The starting design was a nanobody modelled against an Immunity protein 35 domain-containing protein from Actinoplanes, lying with its CDR3 along the target's strands and loops and its CDR2 against a helical patch. All structures and outcomes here came from computation, not from experiment. Residues are numbered sequentially along each chain, without an antibody numbering scheme.

Target sequence: MVLKRPDQGVVLQDAYQRAQELLDETVRRDTGDVVIVSCTEFPSSWVFGYQTRRFMRGDVMASMVGNGPVVVPKSGAEPYTGGSATPIAEQVGENPV

Starting nanobody: QVQLQESGGGLVQAGGSLRLSCAASGTTDSINSTGWYRQAPGKERELVAGILSSGGTGYADSVKGRFTISRDNAKNTVYLQMNSLKPEDTAVYYCAVLIIEYGPGFEQYQYWGQGTQVTVSS

Here is the predicted structure of the unmutated complex.
């Protein structure tokens, strides 16, 4: 999956790697194989959506529920997962770039 | 927004059958999948059957061969046909839909029905 911002690919690539590391430490330990399926840039963060690879390939029984996106602050603060009950823009208090 | 209305629960003797219905209304075009979940007292909610908007289905091992999920697109309704019921199938059954919205990102939402009780007497 390629998530692009033409003039800041290096910044995105770093955020993507940090999101992958969080998933490795948390979701993948418990749930198994997930893939990042989206990226959205906000003024203060990158936000990554994810789902199981099996679900994305058509295994309806492998879907994750309640999985909020990974938020990677541009400040360098620790990445975290957001909630799934409200749009992420409301949770971070910003609109996407 | 999607609203879900479950129906079809009740009391049945072991070996019997029930058909649950989950009627969806509202903004249903973005529904990616519908699942039937169940929760017995003191247990965690478990997914027992699911159907993708593309038509693919799946079942938990505990219900394979006995339960069938299907969809009537004209009625925006998903069914769970439950045959050869066992006392272990006693639970509150919930339908839920997974909505996937594409826009400035990929967002996943889940909407739940209020549940319908299924009780299987021995």
């Amino acid at each position: 999956m390629v998530l692009k911002r033409p003039d800041q690919g290096v910044v995105l690539q770093d955020a993507y790697q940090r999101a992958q590391e969080l998933l490795d430490e948390t979701v993948r330990r418990d749930t198994g194989d997930v893939v990042i399926v989206s990226c959205t840039e906000f003024p203060s963060s990158w936000v990554f959506g994810y789902q199981t690879r099996r679900f994305m390939r058509g295994d309806v029984m492998a879907s994750m529920v309640g999985n909020g996106p990974v938020v990677v602050p541009k400040s360098g603060a620790e990445p975290y997962t957001g909630g799934s009950a409200t749009p992420i823009a409301e949770q971070v208090g910003e609109n996407p770039v | 927004q999607v609203q879900l209305q479950e129906s079809g629960g009740g009391l049945v003797q072991a070996g019997g059958s029930l058909r649950l219905s989950c009627a969806a209304s509202g903004t249903t075009d973005s529904i990616n999948s519908t699942g039937w979940y169940r929760q017995a007292p003191g247990k965690e909610r478990e997914l027992v059957a699911g159907i993708l908007s593309s038509g693919g289905t799946g079942y938990a091992d505990s219900v394979k061969g006995r339960f069938t999920i299907s969809r009537d697109n004209a009625k925006n309704t998903v069914y769970l046909q439950m045959n050869s019921l066992k006392p272990e199938d006693t639970a509150v059954y919930y339908c839920a839909v997974l909505i996937i919205e594409y826009g400035p990102g990929f967002e996943q939402y889940q909407y739940w029905g209020q549940g319908t009780q299924v009780t299987v007497s021995s």

The binder's L47, L52 and L98 covered a hydrophobic patch around the target's F55, V60 and M61. In CDR3, P104, F106 and Q108 hydrogen-bonded to the target's strands, while E107, Y109 and Q110 rested on the target's I88, T86 and V65, respectively. Each design was made from, and compared with, the best one so far, called the parent.

Given Y59D in CDR2, the first design was expected to equal the parent in binding. Tyrosine and aspartate both only grazed the target's M61, so the position probably lay too far out for size or charge to matter. The change was not kept.

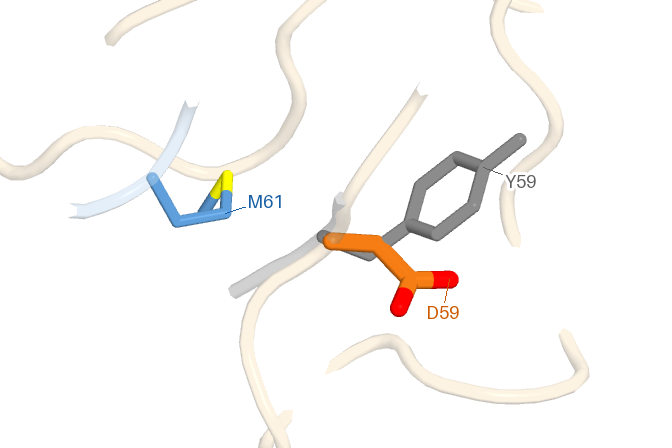
Y59D beside the target's M61, with the old side chain in gray, the new one in orange and target residues in blue. Here and below, any dashes link polar atoms that lie close in one sampled model; only those that persist from model to model count as bonds in the text.

After L52I in CDR2 and L98I in CDR3, the binder showed a predicted loss in affinity, and the parent stayed. Both leucines had leaned on the target's F55, with L52 also reaching its G58 and V60. The variant could not be placed reliably. Isoleucine branches closer to the backbone and may have fitted this patch less well at either position.

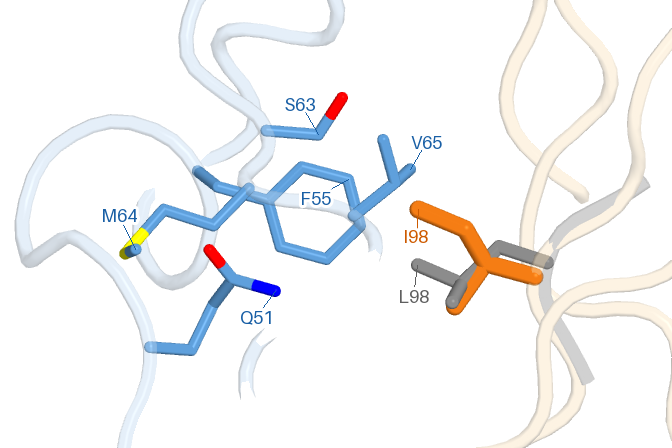
L98I with the target's F55, M64 and V65.

With G58A in CDR2 and F106W in CDR3, the modelled complex was far less stable, and both were dropped. The binder's G58 had skimmed the target's V60 and M61, while F106 had lain against the target's V37 and S38, with a backbone hydrogen bond to the latter. Both replacements added bulk, but without a dependable model neither could be singled out.

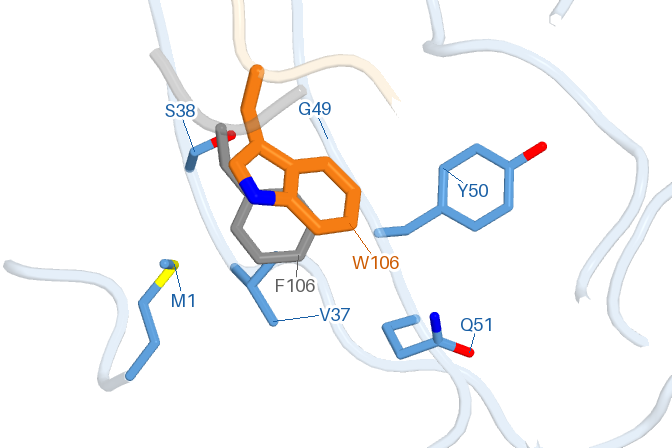
F106W with the target's V37, S38 and Y50.

As for G50V in CDR2 with Y109N in CDR3, this design was predicted to bind far more loosely and was set aside. The binder's G50 had sat at the edge of the target's V60 and M61, and Y109 had rested on the target's T86. No clear binding arrangement emerged. Crowding by valine or loss of the ring could each have contributed.

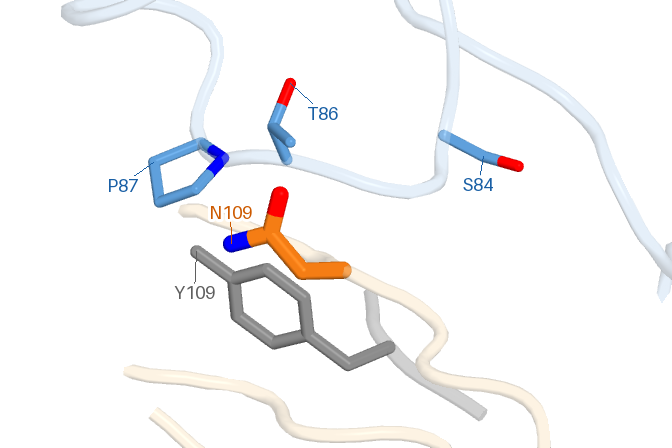
Y109N with the target's S84, T86 and P87.

Carrying Y59K and Y109R, the binder formed a computed interaction that roughly matched the parent's, so the parent remained. K59 stayed as peripheral to the target's M61 as tyrosine had been. R109 gave up the packing on the target's T86 and only brushed its S84, while the binder's F106 picked up the target's G49. The ring at 109 was therefore replaceable, at least by a long, positive side chain in this pairing.

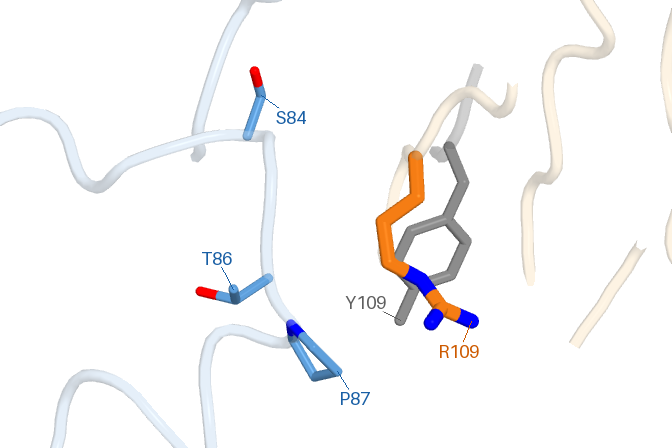
Y109R with the target's S84, T86 and P87.

Introducing G58K and P104L led to far looser predicted binding, and neither was retained. The binder's P104 had made a backbone hydrogen bond to the target's T40 and packed against its P96. Leucine may have relaxed the CDR3 loop, or lysine may have been too large where glycine passed the target's V60 and M61. The model was too uncertain to tell.

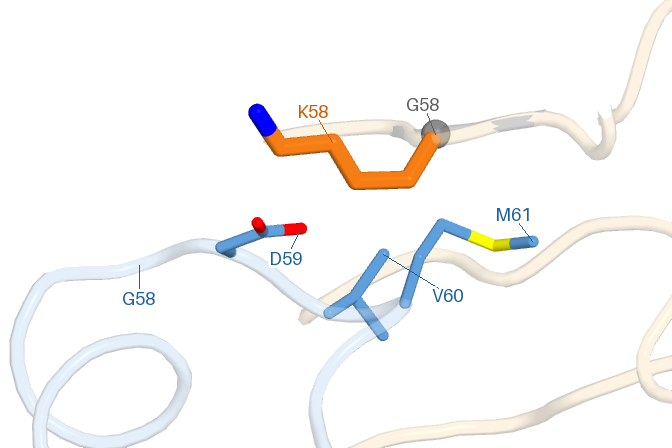
G58K, laid onto the parent's pose, with the target's D59, V60 and M61.

Given Y59M and Q108S, the design was expected to fall short of the parent, which was kept. The binder's Q108 had hydrogen-bonded to the target's Y50 backbone and Q51, and serine was probably too short to do the same. Position 59 had tolerated other residues, making Q108S the likelier cause, though the pair gave no trustworthy structure.

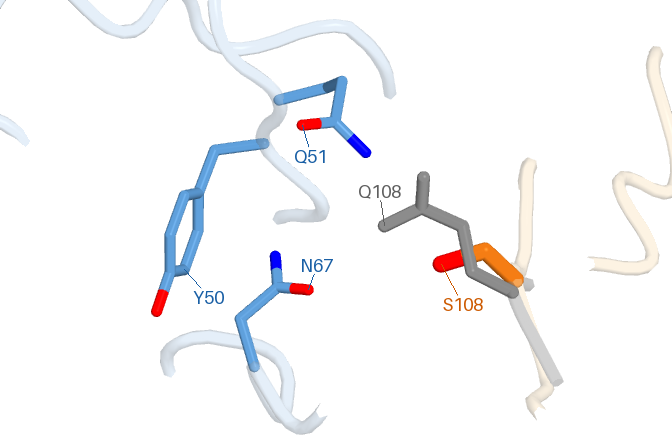
Q108S with the target's Y50, Q51 and N67.

After Q110T in CDR3, the binder showed a predicted gain in affinity and became the new parent. Threonine kept glutamine's packing on the target's V65 and added a hydrogen bond to the target's G66 backbone. The binder's framework residues Y37 and W112 also settled against V65, although P104 left the target's P96. A compact side chain offering both a methyl and a hydroxyl seemed to suit this loop, allowing a closer approach.

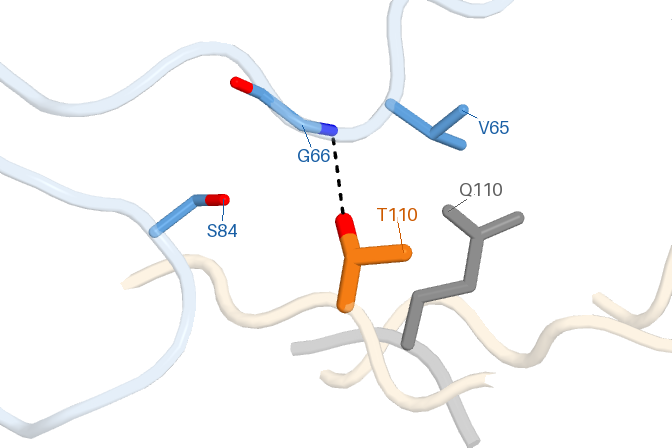
Q110T with the target's V65, G66 and S84.

With S33V in CDR1 and Y59D, the modelled complex was more stable, and both were carried forward. Serine had hardly reached the target's F55 and V60, whereas valine packed against F55, putting a nonpolar group on the aromatic ring. D59 remained marginal and had been neutral alone on the earlier parent, so valine was the probable source of the gain. Elsewhere, the binder's L52 slipped off the target's F55 and G58, and its Y111 gained a hydrogen bond to the target's A85 backbone.

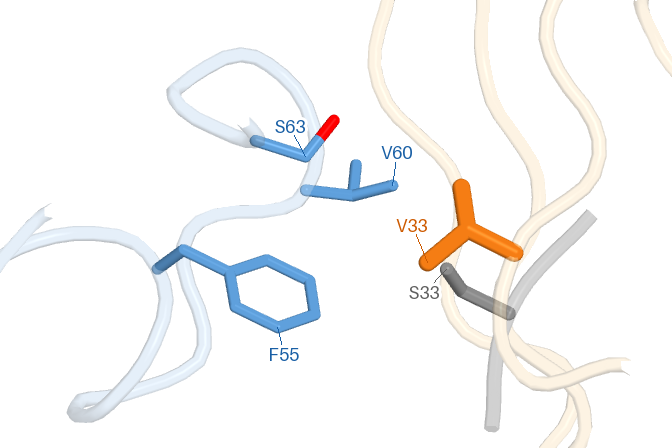
S33V with the target's F55, V60 and S63.

In the case of T110D, the design was predicted to bind more loosely and was not adopted. Aspartate still touched the target's V65 and hydrogen-bonded to its G66 backbone and S84, but no longer packed on G66. The binder's Q108 traded its bond to the target's Y50 for others to M64 and N67, and its Y111 lost packing on the target's A85. A charge so close to V65 may have cost more than the hydrogen bonds returned.

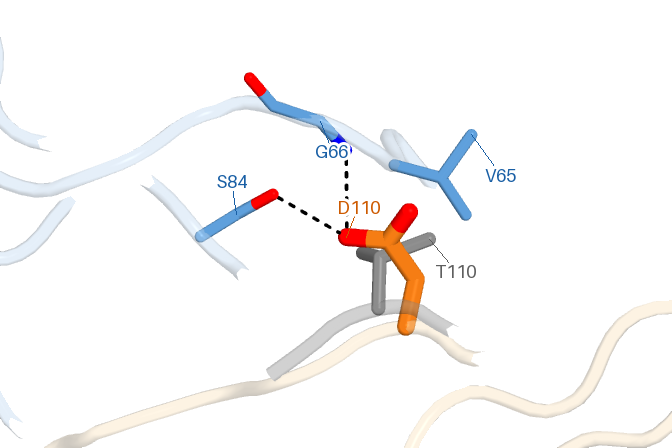
T110D with the target's V65, G66 and S84.

Carrying Y109E, the binder formed a far weaker computed interaction, and tyrosine was kept. In this parent the ring lay across the target's T86 and P87, whereas the glutamate variant found no convincing placement. Since arginine had been tolerated earlier, losing the ring was probably not the whole story, and the shorter length or negative charge may have mattered.

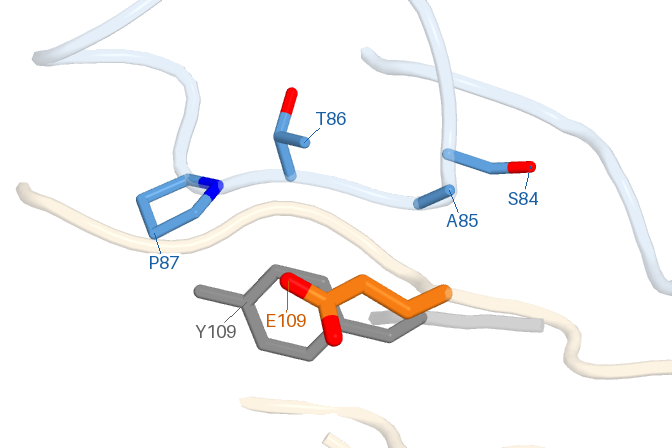
Y109E, laid onto the parent's pose, with the target's A85, T86 and P87.

Introducing Y109N alone gave far looser predicted binding, leaving the parent in place. Asparagine only grazed the target's S84 and T86, and the binder's I100, F106 and T110 lost packing on the target's F55, M56 and G66, respectively. A short polar residue at 109 apparently left the wider CDR3 loop less well seated.

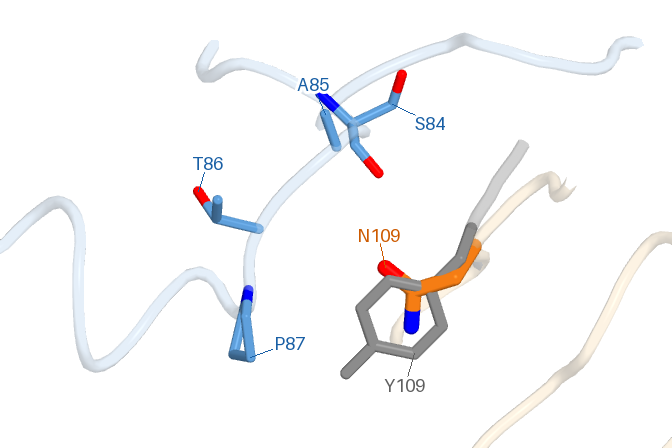
Y109N with the target's S84, T86 and P87.

Given G105M and F106R in CDR3, the design was expected to surpass the parent by a wide margin, and it became the new parent. Glycine had barely met the target's T40, but methionine packed on both T40 and F42. R106 held no lasting contact, giving up phenylalanine's packing on the target's V37 and M56 and its backbone bond to S38. The binder's E107 gained packing on the target's P87 and I88, and its L52 returned to the target's F55 as I100 left it. Covering the strand surface with a flexible, nonpolar side chain plausibly explained the gain, but the changes were not tested separately.

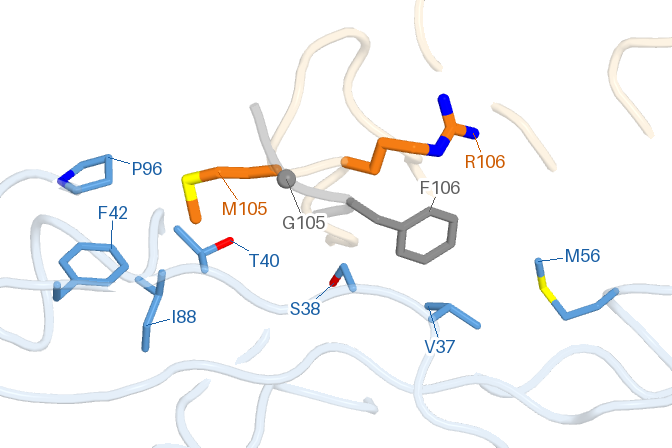
G105M and F106R with the target's V37, S38, T40, F42 and M56.

After T110D on this parent, the binder showed a large predicted loss in affinity, so threonine stayed. Aspartate preserved the hydrogen bonds to the target's G66 and S84 and added another to S84, but again lost the packing on G66. The binder's Q108 let go of the target's Y50 backbone, and its Y111 lost both its bond and its packing with the target's A85. As before, the carboxylate seemed to unsettle its neighbors.

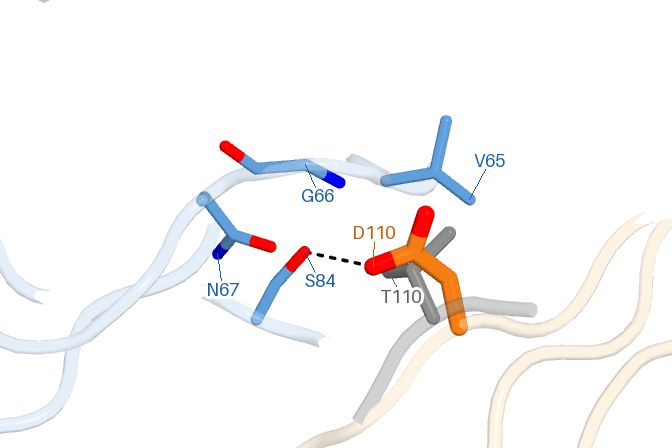
T110D with the target's V65, G66, N67 and S84.

With L52R and the reversion D59Y, the modelled complex was far less stable, and neither was kept. R52 retained leucine's packing on the target's F55 and V60, reached its G58 and hydrogen-bonded to the F55 backbone. Y59 stayed peripheral, and the binder's Q108 lost its bond to the target's N67. These contacts did not explain so large a drop, though burying a charge on a hydrophobic patch could have been costly.

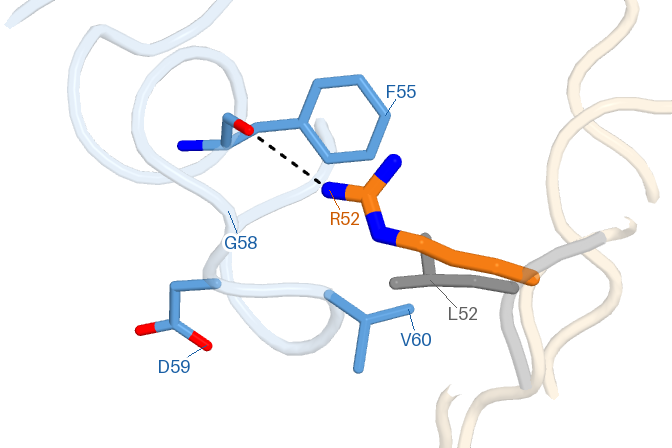
L52R with the target's F55, G58, D59 and V60.

As for M105S with Q108M, the design was predicted to bind far more loosely and was discarded. Serine offered little to replace methionine's cover of the target's T40 and F42, and methionine at 108 lacked the amide that had bonded to the target's Y50, Q51 and N67. No reliable complex emerged, and either loss could have been responsible.

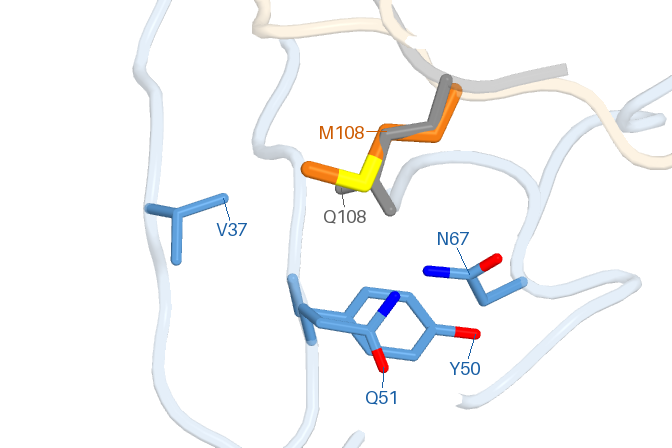
Q108M, laid onto the parent's pose, with the target's Y50, Q51 and N67.

The best design overall carried S33V, Y59D, G105M, F106R and Q110T. It was predicted to bind far better than the start, with a confidently modelled interface.

Final nanobody: QVQLQESGGGLVQAGGSLRLSCAASGTTDSINVTGWYRQAPGKERELVAGILSSGGTGDADSVKGRFTISRDNAKNTVYLQMNSLKPEDTAVYYCAVLIIEYGPMREQYTYWGQGTQVTVSS

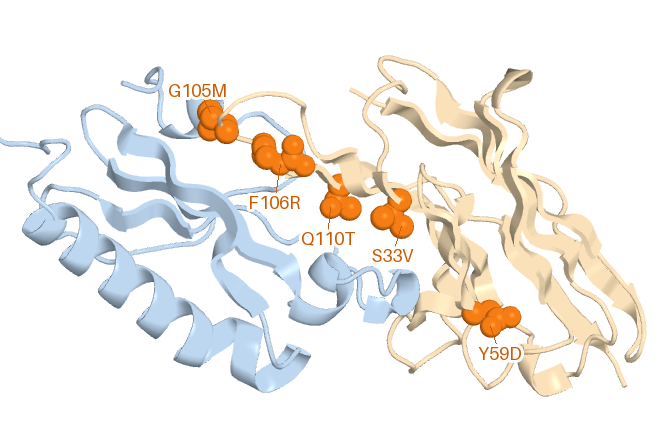
The whole final complex, with the target in pale blue, the binder in pale orange and the side chains that differ from the start as orange spheres.

For this target, the predictions favored nonpolar cover of its F55, V60 and M61, supplied by the binder's V33, L47, L52 and L98, and of its T40 and F42, supplied by M105. They favored a long hydrogen-bonding side chain, Q108, at the target's Y50, Q51 and N67, and a small neutral one, T110, at its V65 and G66, supported by the binder's Y37 and W112. The binder's E107, Y109 and Y111 held the target's A85 to I88 stretch. Position 59 was permissive, and 106 needed no steady contact alongside M105.

The clearest things to avoid were aspartate at the binder's 110 and glutamate or asparagine at 109. Enlarging its G50 or G58, or replacing its L52, L98, P104 or Q108, was also disfavored, though only in paired changes. Extra hydrogen bonds did not by themselves improve predicted binding when they came with a charge beside a nonpolar surface.